A binder for this site on the Spx/MgsR family RNA polymerase-binding regulatory protein from Lacticaseibacillus faced a mixed chemical problem. Leucine, isoleucine and phenylalanine side chains offered greasy surface to cover, but beside them lay charged residues and a loop with exposed backbone groups. Covering such polar groups generally costs energy unless the binder replaces their hydrogen bonds to water.

Target sequence: MPVTVITRTSCSSSRRAVAWLQNNGIPHIKRTSSESPLSFDEVLKLLIRCEHGFLDILSVRGRAYTSLKDSLANLQLNDLIAKIVEDPGLLRYPIIMDGAKVLVGFNRSEIRKFTPSDKRKADLRQSLFSAEAYS

Starting minibinder, 91 residues: GIEELLKRYNLEFFMQEEALHHFFEAKDDKGTEYSGLVLYASPNKLIIRVRNKLDDSELIEIVESDKPFTKESVKEAAVKVLVKFIELEKQ

Folding the sequences together gives this model.
């Protein structure tokens, strides 16, 4: 699947992620959260695939999260996802994903996992190393 | 019991409870590290994701029960999914 970058306006991290993908020649689809918000199913999949669930996807520094924080203990998963669908400002941006991989926030080291050559790098590593290097 | 499974697989296992989901981590005697996420889709339905931290391979399982999950039965479900994942990785 192609790489999708979900961005927010006035977000330097979103701009940096798009620039990185462009500079590295990685085909991608740019999607603005205000114009094309994530569906319930998309938020659920994002939540499942992030290492630390909602801790990775929620913008904990925003006013929207501060208002939500006190009610978290009384929310069910579906209620939280519904609130995110209604208010995309609850999410961190950018959100970078393909069919299997997800990254929330710009991270120069982690974004490299979206290069088409990740599997090629692993294959090249085997061809460049001798068997004697392993124990 | 889960203690028997943890011993059989030489697993160190830790689960951290959060409001809407739980995290777990495990490490075997070969140094392989695993991480996991448990989401409550409903009181009787869990979505459990286990990931091998070295290669990012993962297993996602839906676990259903006739009774609402307790702290103990959630941990049991997480350990069983982890063991299933480990067995699948062995082939």

All structures and binding effects described here were computed, and none was measured in a laboratory. Each mutant carried two swaps in the binder and was compared with the template, meaning the best design up to that point.

## Mutant 1: L39Q/R49M

L39Q/R49M was predicted to bind far more weakly than the starting design, and the mutant had no reliable bound structure. In the template, binder Leu39 lay against target Leu47 and Ile48. Binder Arg49 also rested on Ile48, hydrogen-bonded to the backbone of target Ile48 and Cys50, and formed a salt bridge with target Glu51. Methionine could supply none of those polar bonds, while glutamine put an amide on a greasy surface. Either could explain the loss.

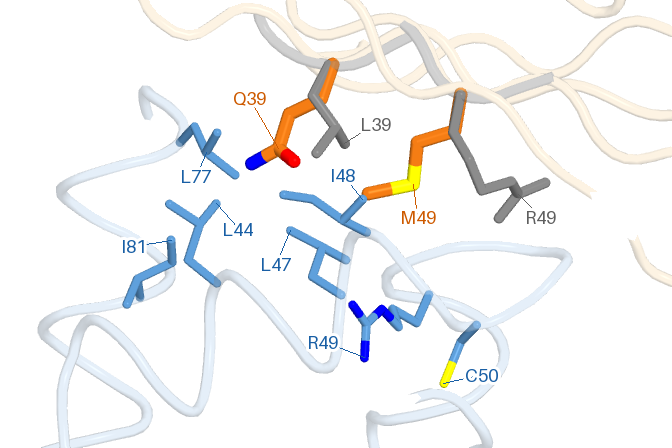
L39Q/R49M laid onto the template's pose near target Leu47, Ile48 and Cys50, with old side chains gray, new ones orange and target residues blue. The close-ups each come from a single predicted structure, whose polar contacts are dashed; the text counts only contacts that most of the models share.

## Mutant 2: H21L/I47R

With H21L/I47R, predicted affinity was much lower, and the binder could not be placed with confidence. Binder His21 had touched target Gly53 and Phe54 and hydrogen-bonded to the Phe54 backbone, a bond that a leucine side chain cannot make. The other swap replaced binder Ile47, a hydrophobic partner for target Ile48, with a charge that was probably hard to accommodate.

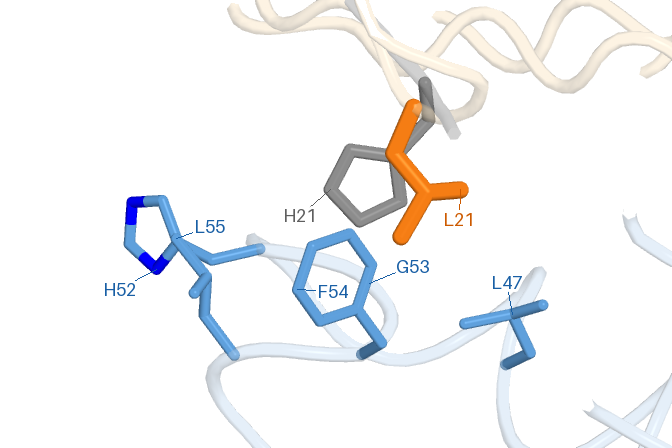
H21L laid onto the template's pose beside target His52, Gly53 and Phe54.

## Mutant 3: S35G/L39M

S35G/L39M was predicted to be severely damaging, leaving the binding mode uncertain. Glycine removed the hydroxyl through which binder Ser35 bonded to target Glu51, and may also have loosened the strand. Methionine kept binder position 39 hydrophobic, though its flexible chain may have fitted target Leu47 and Ile48 less well than leucine.

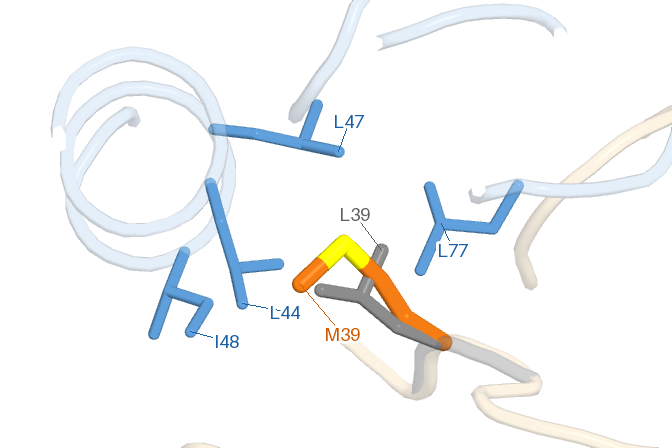
L39M laid onto the template's pose near target Leu47, Ile48 and Leu77.

## Mutant 4: I47F/L88K

Predicted affinity was lower for I47F/L88K. Binder Phe47 kept the isoleucine's contact with target Ile48 and extended to Leu44, while binder position 88, in a helix, had no stable contact before or after. The added packing did not explain the decline. The ring may have fitted awkwardly, or the lysine may have unsettled the binder's fold.

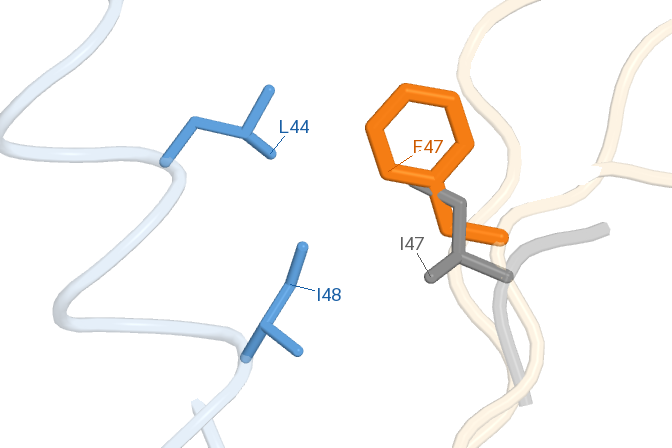
I47F next to target Leu44 and Ile48.

## Mutant 5: F23Y/Y40Q

F23Y/Y40Q was predicted to bind more tightly and became the template. On the binder's second strand, Phe23 had lain against target His52 and Leu55. Tyr23 kept His52, gave up Leu55, and both touched and hydrogen-bonded to target Glu51, a plausible use for a hydroxyl beside a carboxylate. Binder position 40 only grazed target Leu77 in either form.

Binder Leu20 also gained contact with target Leu75, binder His21 bonded to the target's His52 backbone, and binder Ile60 reached target Ala133. The benefit therefore could not be assigned to one bond.

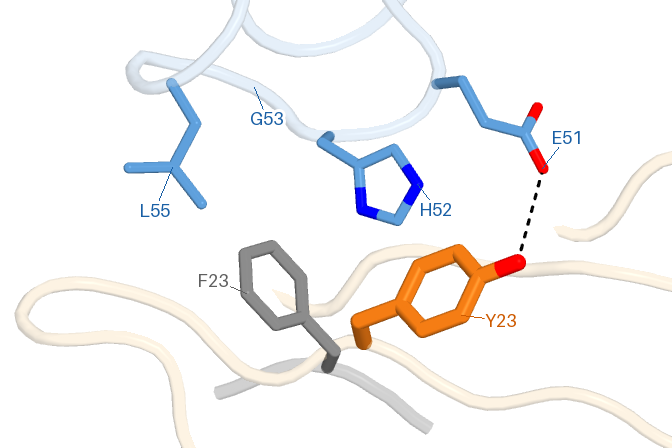
F23Y beside target Glu51, His52 and Leu55.

## Mutant 6: L20M/E61S

The L20M/E61S pair was predicted to be tolerated, but brought no gain and was not kept. The pose shifted, with binder Met20 retaining target Leu75 and Leu80 while exchanging Phe54 for Gln76 and Leu77. A flexible hydrophobic chain of similar size apparently suited this patch too. Binder position 61 remained marginal to the interface, and binder Ile60 and Ile62 left target Ala133.

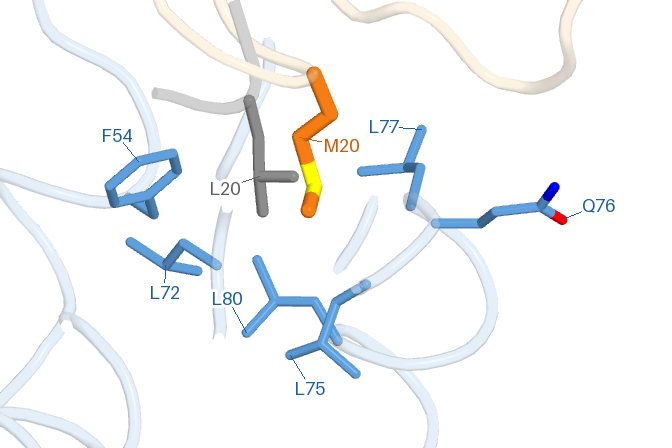
L20M among target Phe54, Leu75, Gln76, Leu77 and Leu80.

## Mutant 7: E18N/I62Y

E18N/I62Y left predicted affinity about the same, so the template stayed. Binder Asn18, like the glutamate before it, only brushed target Leu55. Binder Ile62 had packed against target Ala133 and Tyr134, whereas Tyr62 found no lasting partner, and binder Ile60 also lost Ala133. These contacts with the target's C-terminal tail seemed to contribute little.

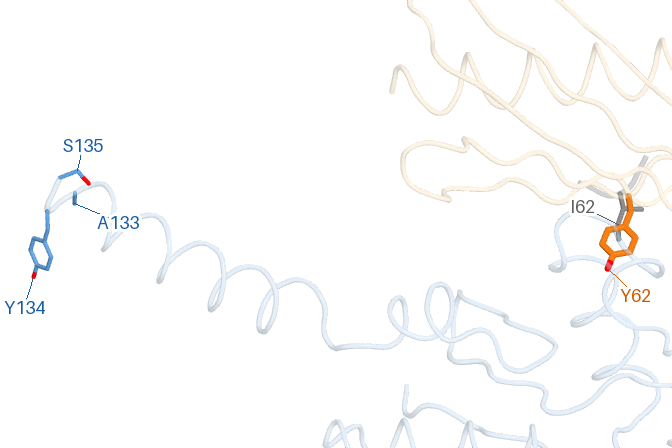
I62Y near target Ala133, Tyr134 and Ser135.

## Mutant 8: Y23L/Q40V

Y23L/Q40V was predicted to bind about as tightly as the template and was set aside. Binder Leu23 still touched target His52 but lost Glu51, and binder Val40 stayed at the fringe of target Leu77. Binder His21 lost its bonds to the target's His52 and Phe54 backbone, and binder Leu39 lost Leu77. The unchanged outcome suggested that the tyrosine's hydrogen bond was dispensable when a hydrophobic side chain still met His52.

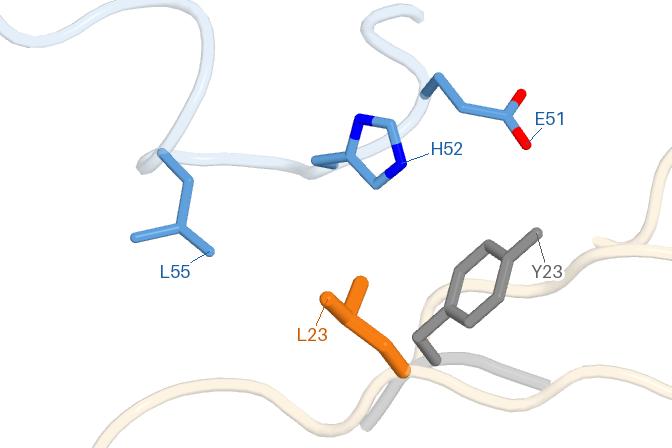
Y23L beside target Glu51, His52 and Leu55.

## Mutant 9: Y23K/R49K

For Y23K/R49K, predicted affinity fell sharply, and no dependable complex emerged. Lysine preserved the charge of binder Arg49 but lacked its flat guanidinium group, which can bond to backbone carbonyls and a carboxylate at once. Charge alone may thus have been insufficient at target Ile48, Cys50 and Glu51. The simultaneous loss of binder Tyr23's ring from target His52 could also have contributed.

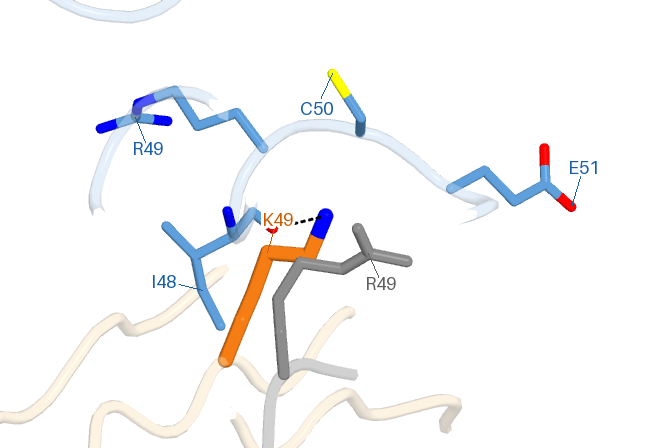
R49K near target Ile48, Cys50 and Glu51.

## Mutant 10: L20S/L37I

L20S/L37I was predicted to bind more weakly. Binder Leu20 had covered target Phe54, Leu75 and Leu80, but the small, polar serine scarcely reached Leu75. On the third strand, binder Ile37 kept target Ile48 and added Glu51 and His52. Meanwhile, binder Tyr23 lost Glu51, and binder Arg49 traded its backbone bond at target Cys50 for one at the target's own Arg49, bringing like charges together. Both lost packing and disturbed polar bonds were plausible causes.

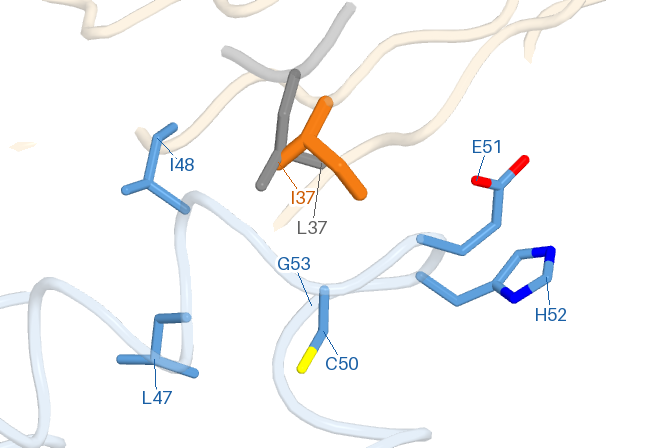
L37I near target Ile48, Glu51 and His52.

## Mutant 11: L37T/E61F

Much weaker binding was predicted for L37T/E61F. Binder Thr37 replaced leucine's packing on target Ile48 with a hydrogen bond to that residue's backbone and a contact with Glu51. Binder Phe61 reached target Phe129, and the pose moved. Binder His21 switched its backbone bonding from target His52 and Phe54 to Leu47, while binder Tyr23 lost its bond to Glu51. The new contacts apparently could not compensate for the displaced arrangement.

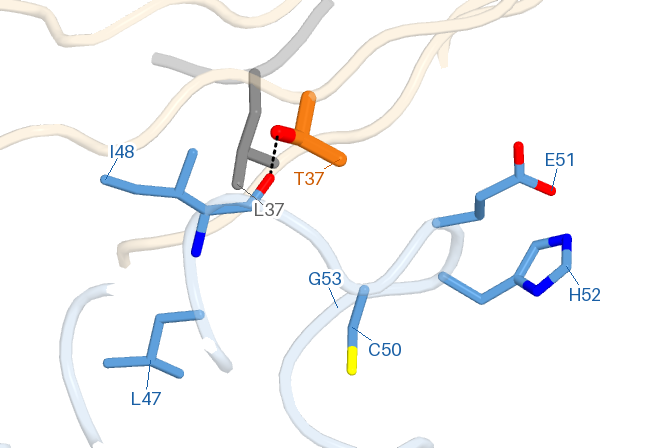
L37T near target Leu47, Ile48 and Glu51.

## Mutant 12: E18Q/A19I

Predicted affinity was higher with E18Q/A19I, and this mutant became the template. Both swaps lay in the binder loop facing target Phe54 and Leu55. Binder Glu18 had only skimmed these residues, and Ala19 had made no consistent contact. Now Gln18 packed against Leu55, and Ile19 against both.

Removing a charge and adding hydrocarbon probably suited this nonpolar surface, although the two effects were not separated. The gain came despite binder His21 losing its bond to the target's His52 backbone, and binder Ile60 and Ile62 losing target Ala133.

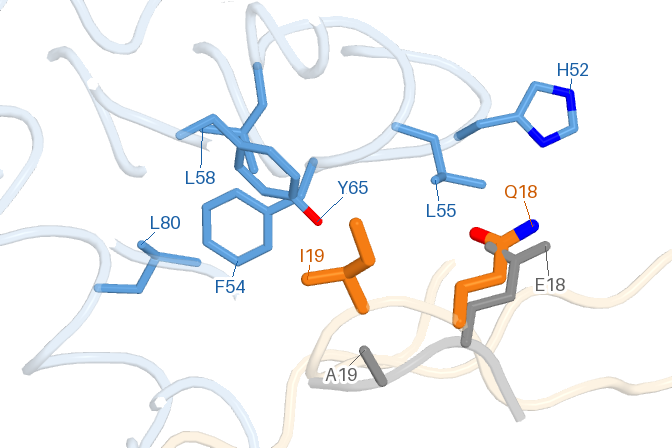
E18Q/A19I beside target His52, Phe54, Leu55 and Leu58.

## Mutant 13: D55E/V81I

D55E/V81I was predicted to be tolerated, with no advantage that would justify keeping it. Neither binder position 55, in a loop, nor position 81, in a helix, engaged the target steadily before or after. Each swap added a methylene group without changing chemical character, consistent with the neutral result.

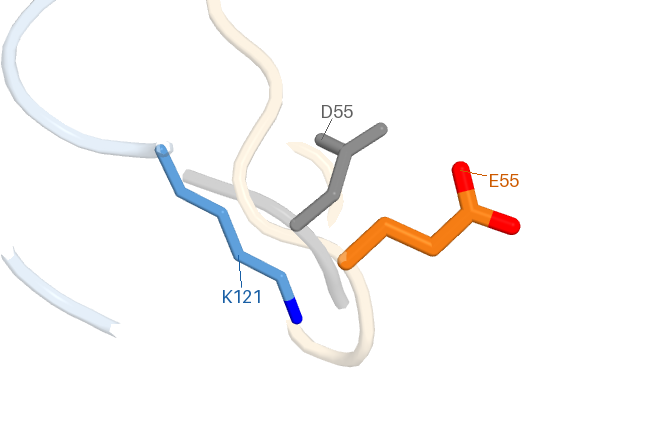
D55E with target Lys121.

## Mutant 14: K53E/E58I

K53E/E58I was predicted to be highly damaging. Binder Lys53 had lightly touched target Glu51, and the swap put a negative charge beside that carboxylate. Binder Ile58 lost the glutamate's slight contact with target Arg49. Around target Glu51, the packing of binder Tyr23, the hydrogen bond from Ser35 and the salt bridge from binder Arg49 all disappeared. Repulsion may have disrupted this network, though the swap at 58 could have shared responsibility.

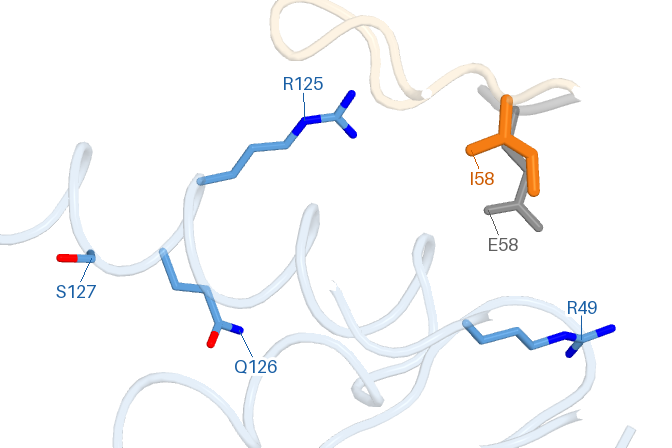
E58I with target Arg49, Arg125, Gln126 and Ser127.

## Mutant 15: L37E/V81A

With L37E/V81A, the binder was predicted to bind much more weakly and had no trustworthy pose. Binder Leu37 had nestled against target Ile48, His52 and Gly53. Glutamate would probably have been partly buried there, close to the like charge of target Glu51. Binder Val81 had no regular target contact, but shortening it could have weakened the fold.

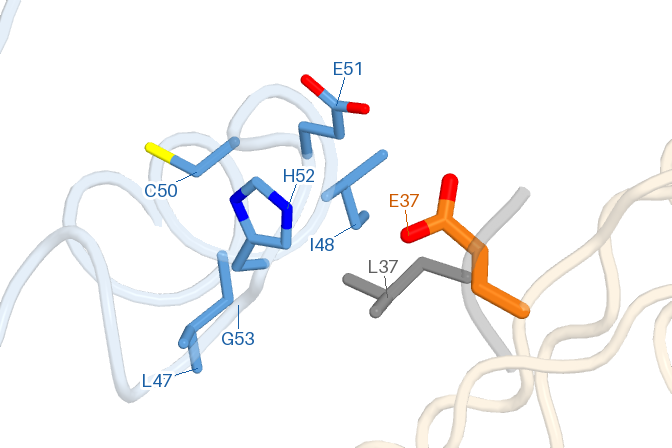
L37E near target Ile48, Glu51, His52 and Gly53.

## Mutant 16: S35K/E58H

S35K/E58H had a far lower predicted affinity. Binder Lys35 replaced serine's hydrogen bond to target Glu51 with packing and a salt bridge, while binder His58 lost the faint contact with target Arg49. However, binder Tyr23 stopped bonding to Glu51, and binder Arg49 moved from the backbone of target Ile48 and Cys50 to that of target Arg49. The long lysine may have crowded its neighbours, costing more than its salt bridge provided.

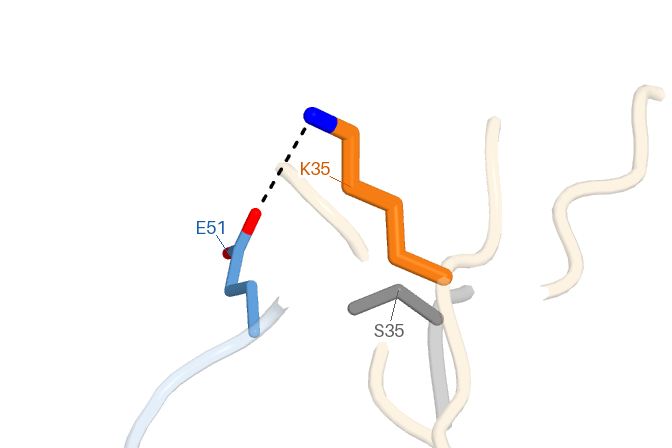
S35K beside target Glu51.

## Mutant 17: S35N/R49Y

Predicted affinity dropped steeply with S35N/R49Y, and the bound arrangement was unresolved. Both swaps altered binder partners of target Glu51. Asparagine could still hydrogen-bond but was bulkier than serine. Tyrosine could neither form binder Arg49's salt bridge nor readily reproduce its bonds to the backbone of target Ile48 and Cys50.

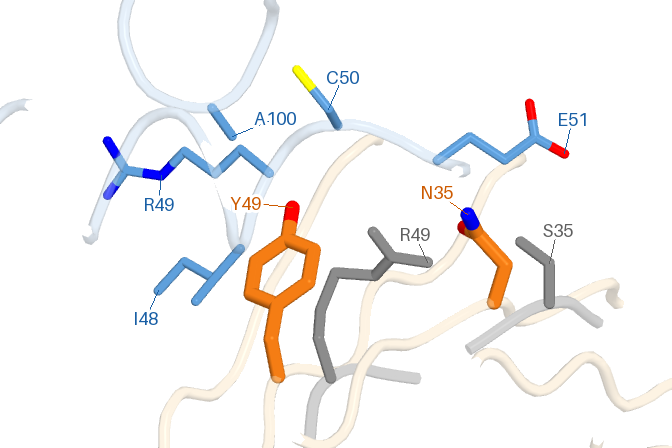
S35N/R49Y near target Ile48, Cys50 and Glu51.

## Mutant 18: L20W/K53Y

The L20W/K53Y mutant was predicted to bind more weakly. Binder Trp20 kept target Phe54 and Leu80, left Leu75, reached Leu58, Leu72 and Ala73, and bonded to the Leu72 backbone. The pose shifted, however, with binder Ile19 moving from target Phe54 and Leu55 to Ala73. Binder Tyr23 lost its bond to target Glu51, and Tyr53 had no stable contact. The large indole may have made room for itself at the expense of neighbouring packing.

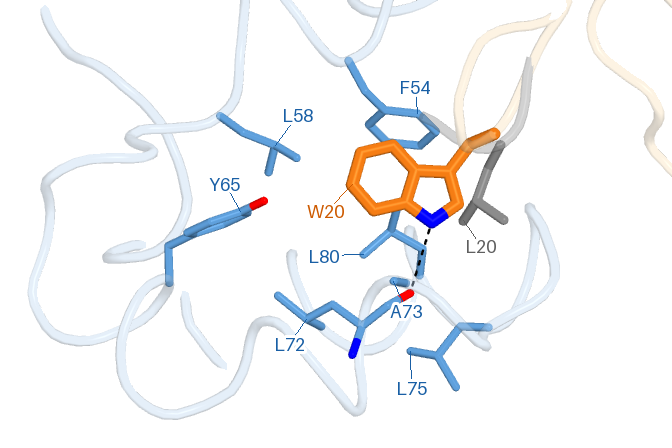
L20W among target Phe54, Leu58, Leu72, Ala73 and Leu80.

## Mutant 19: H21N/A41P

H21N/A41P was predicted to be advantageous and was carried forward. Binder Asn21 kept the hydrogen bond to the target's Phe54 backbone without histidine's packing against Gly53 and Phe54. Binder Ala41 had only grazed target Leu77 and Asn78, whereas Pro41 bonded to Asn78 through its backbone, perhaps because proline stiffened the loop in a suitable shape. Binder Gln18 gained a hydrogen bond to target His52, and binder Tyr23 lost its bond to Glu51. Either swap could have supplied the gain.

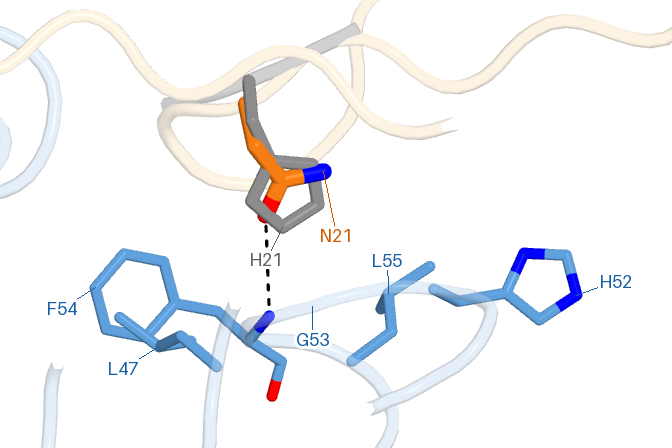
H21N beside target His52, Gly53 and Phe54.

## The final design and what the target wanted

The best design combined F23Y/Y40Q, E18Q/A19I and H21N/A41P. It was predicted to bind far more tightly than the start, with a confidently modelled interface.

Final sequence: GIEELLKRYNLEFFMQEQILNHYFEAKDDKGTEYSGLVLQPSPNKLIIRVRNKLDDSELIEIVESDKPFTKESVKEAAVKVLVKFIELEKQ

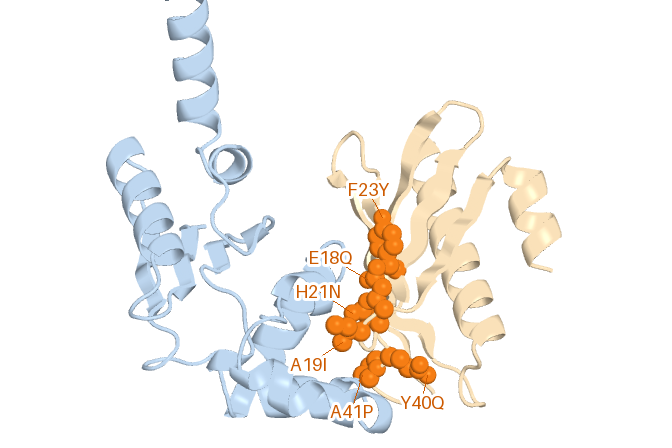
The whole final complex, with the target pale blue, the binder pale orange and side chains that differ from the start as orange spheres.

Since swaps were always paired, preferences at individual positions remained inferences. The predictions favored keeping the binder's strand face intact. Binder Leu37, Leu39, Ile47 and Ile60 surrounded target Ile48 with aliphatic side chains, while binder Ser35, Arg49 and Arg51 engaged target Glu51, the arginines also bonding to nearby target backbone. Every mutant altering binder position 35, 37, 39, 47, 49 or 58 had lower predicted affinity, even with conservative replacements. Binder Arg51 and Ile60 were never varied.

Around that face, the predictions favored neutral Gln18 and hydrophobic Ile19 at target Phe54 and Leu55, and a medium-sized hydrophobic residue, leucine or methionine, at binder position 20 for target Leu75 and Leu80. They also favored a compact hydrogen-bonding residue such as Asn21 facing the target's Phe54 backbone, tyrosine or leucine at 23 against target His52, and Pro41 beside target Asn78.

The predictions argued against acidic residues near target Glu51, polar or charged residues on the Ile48 patch, and bulky side chains that won contacts while displacing their neighbours. Contacts with the target's tail appeared expendable.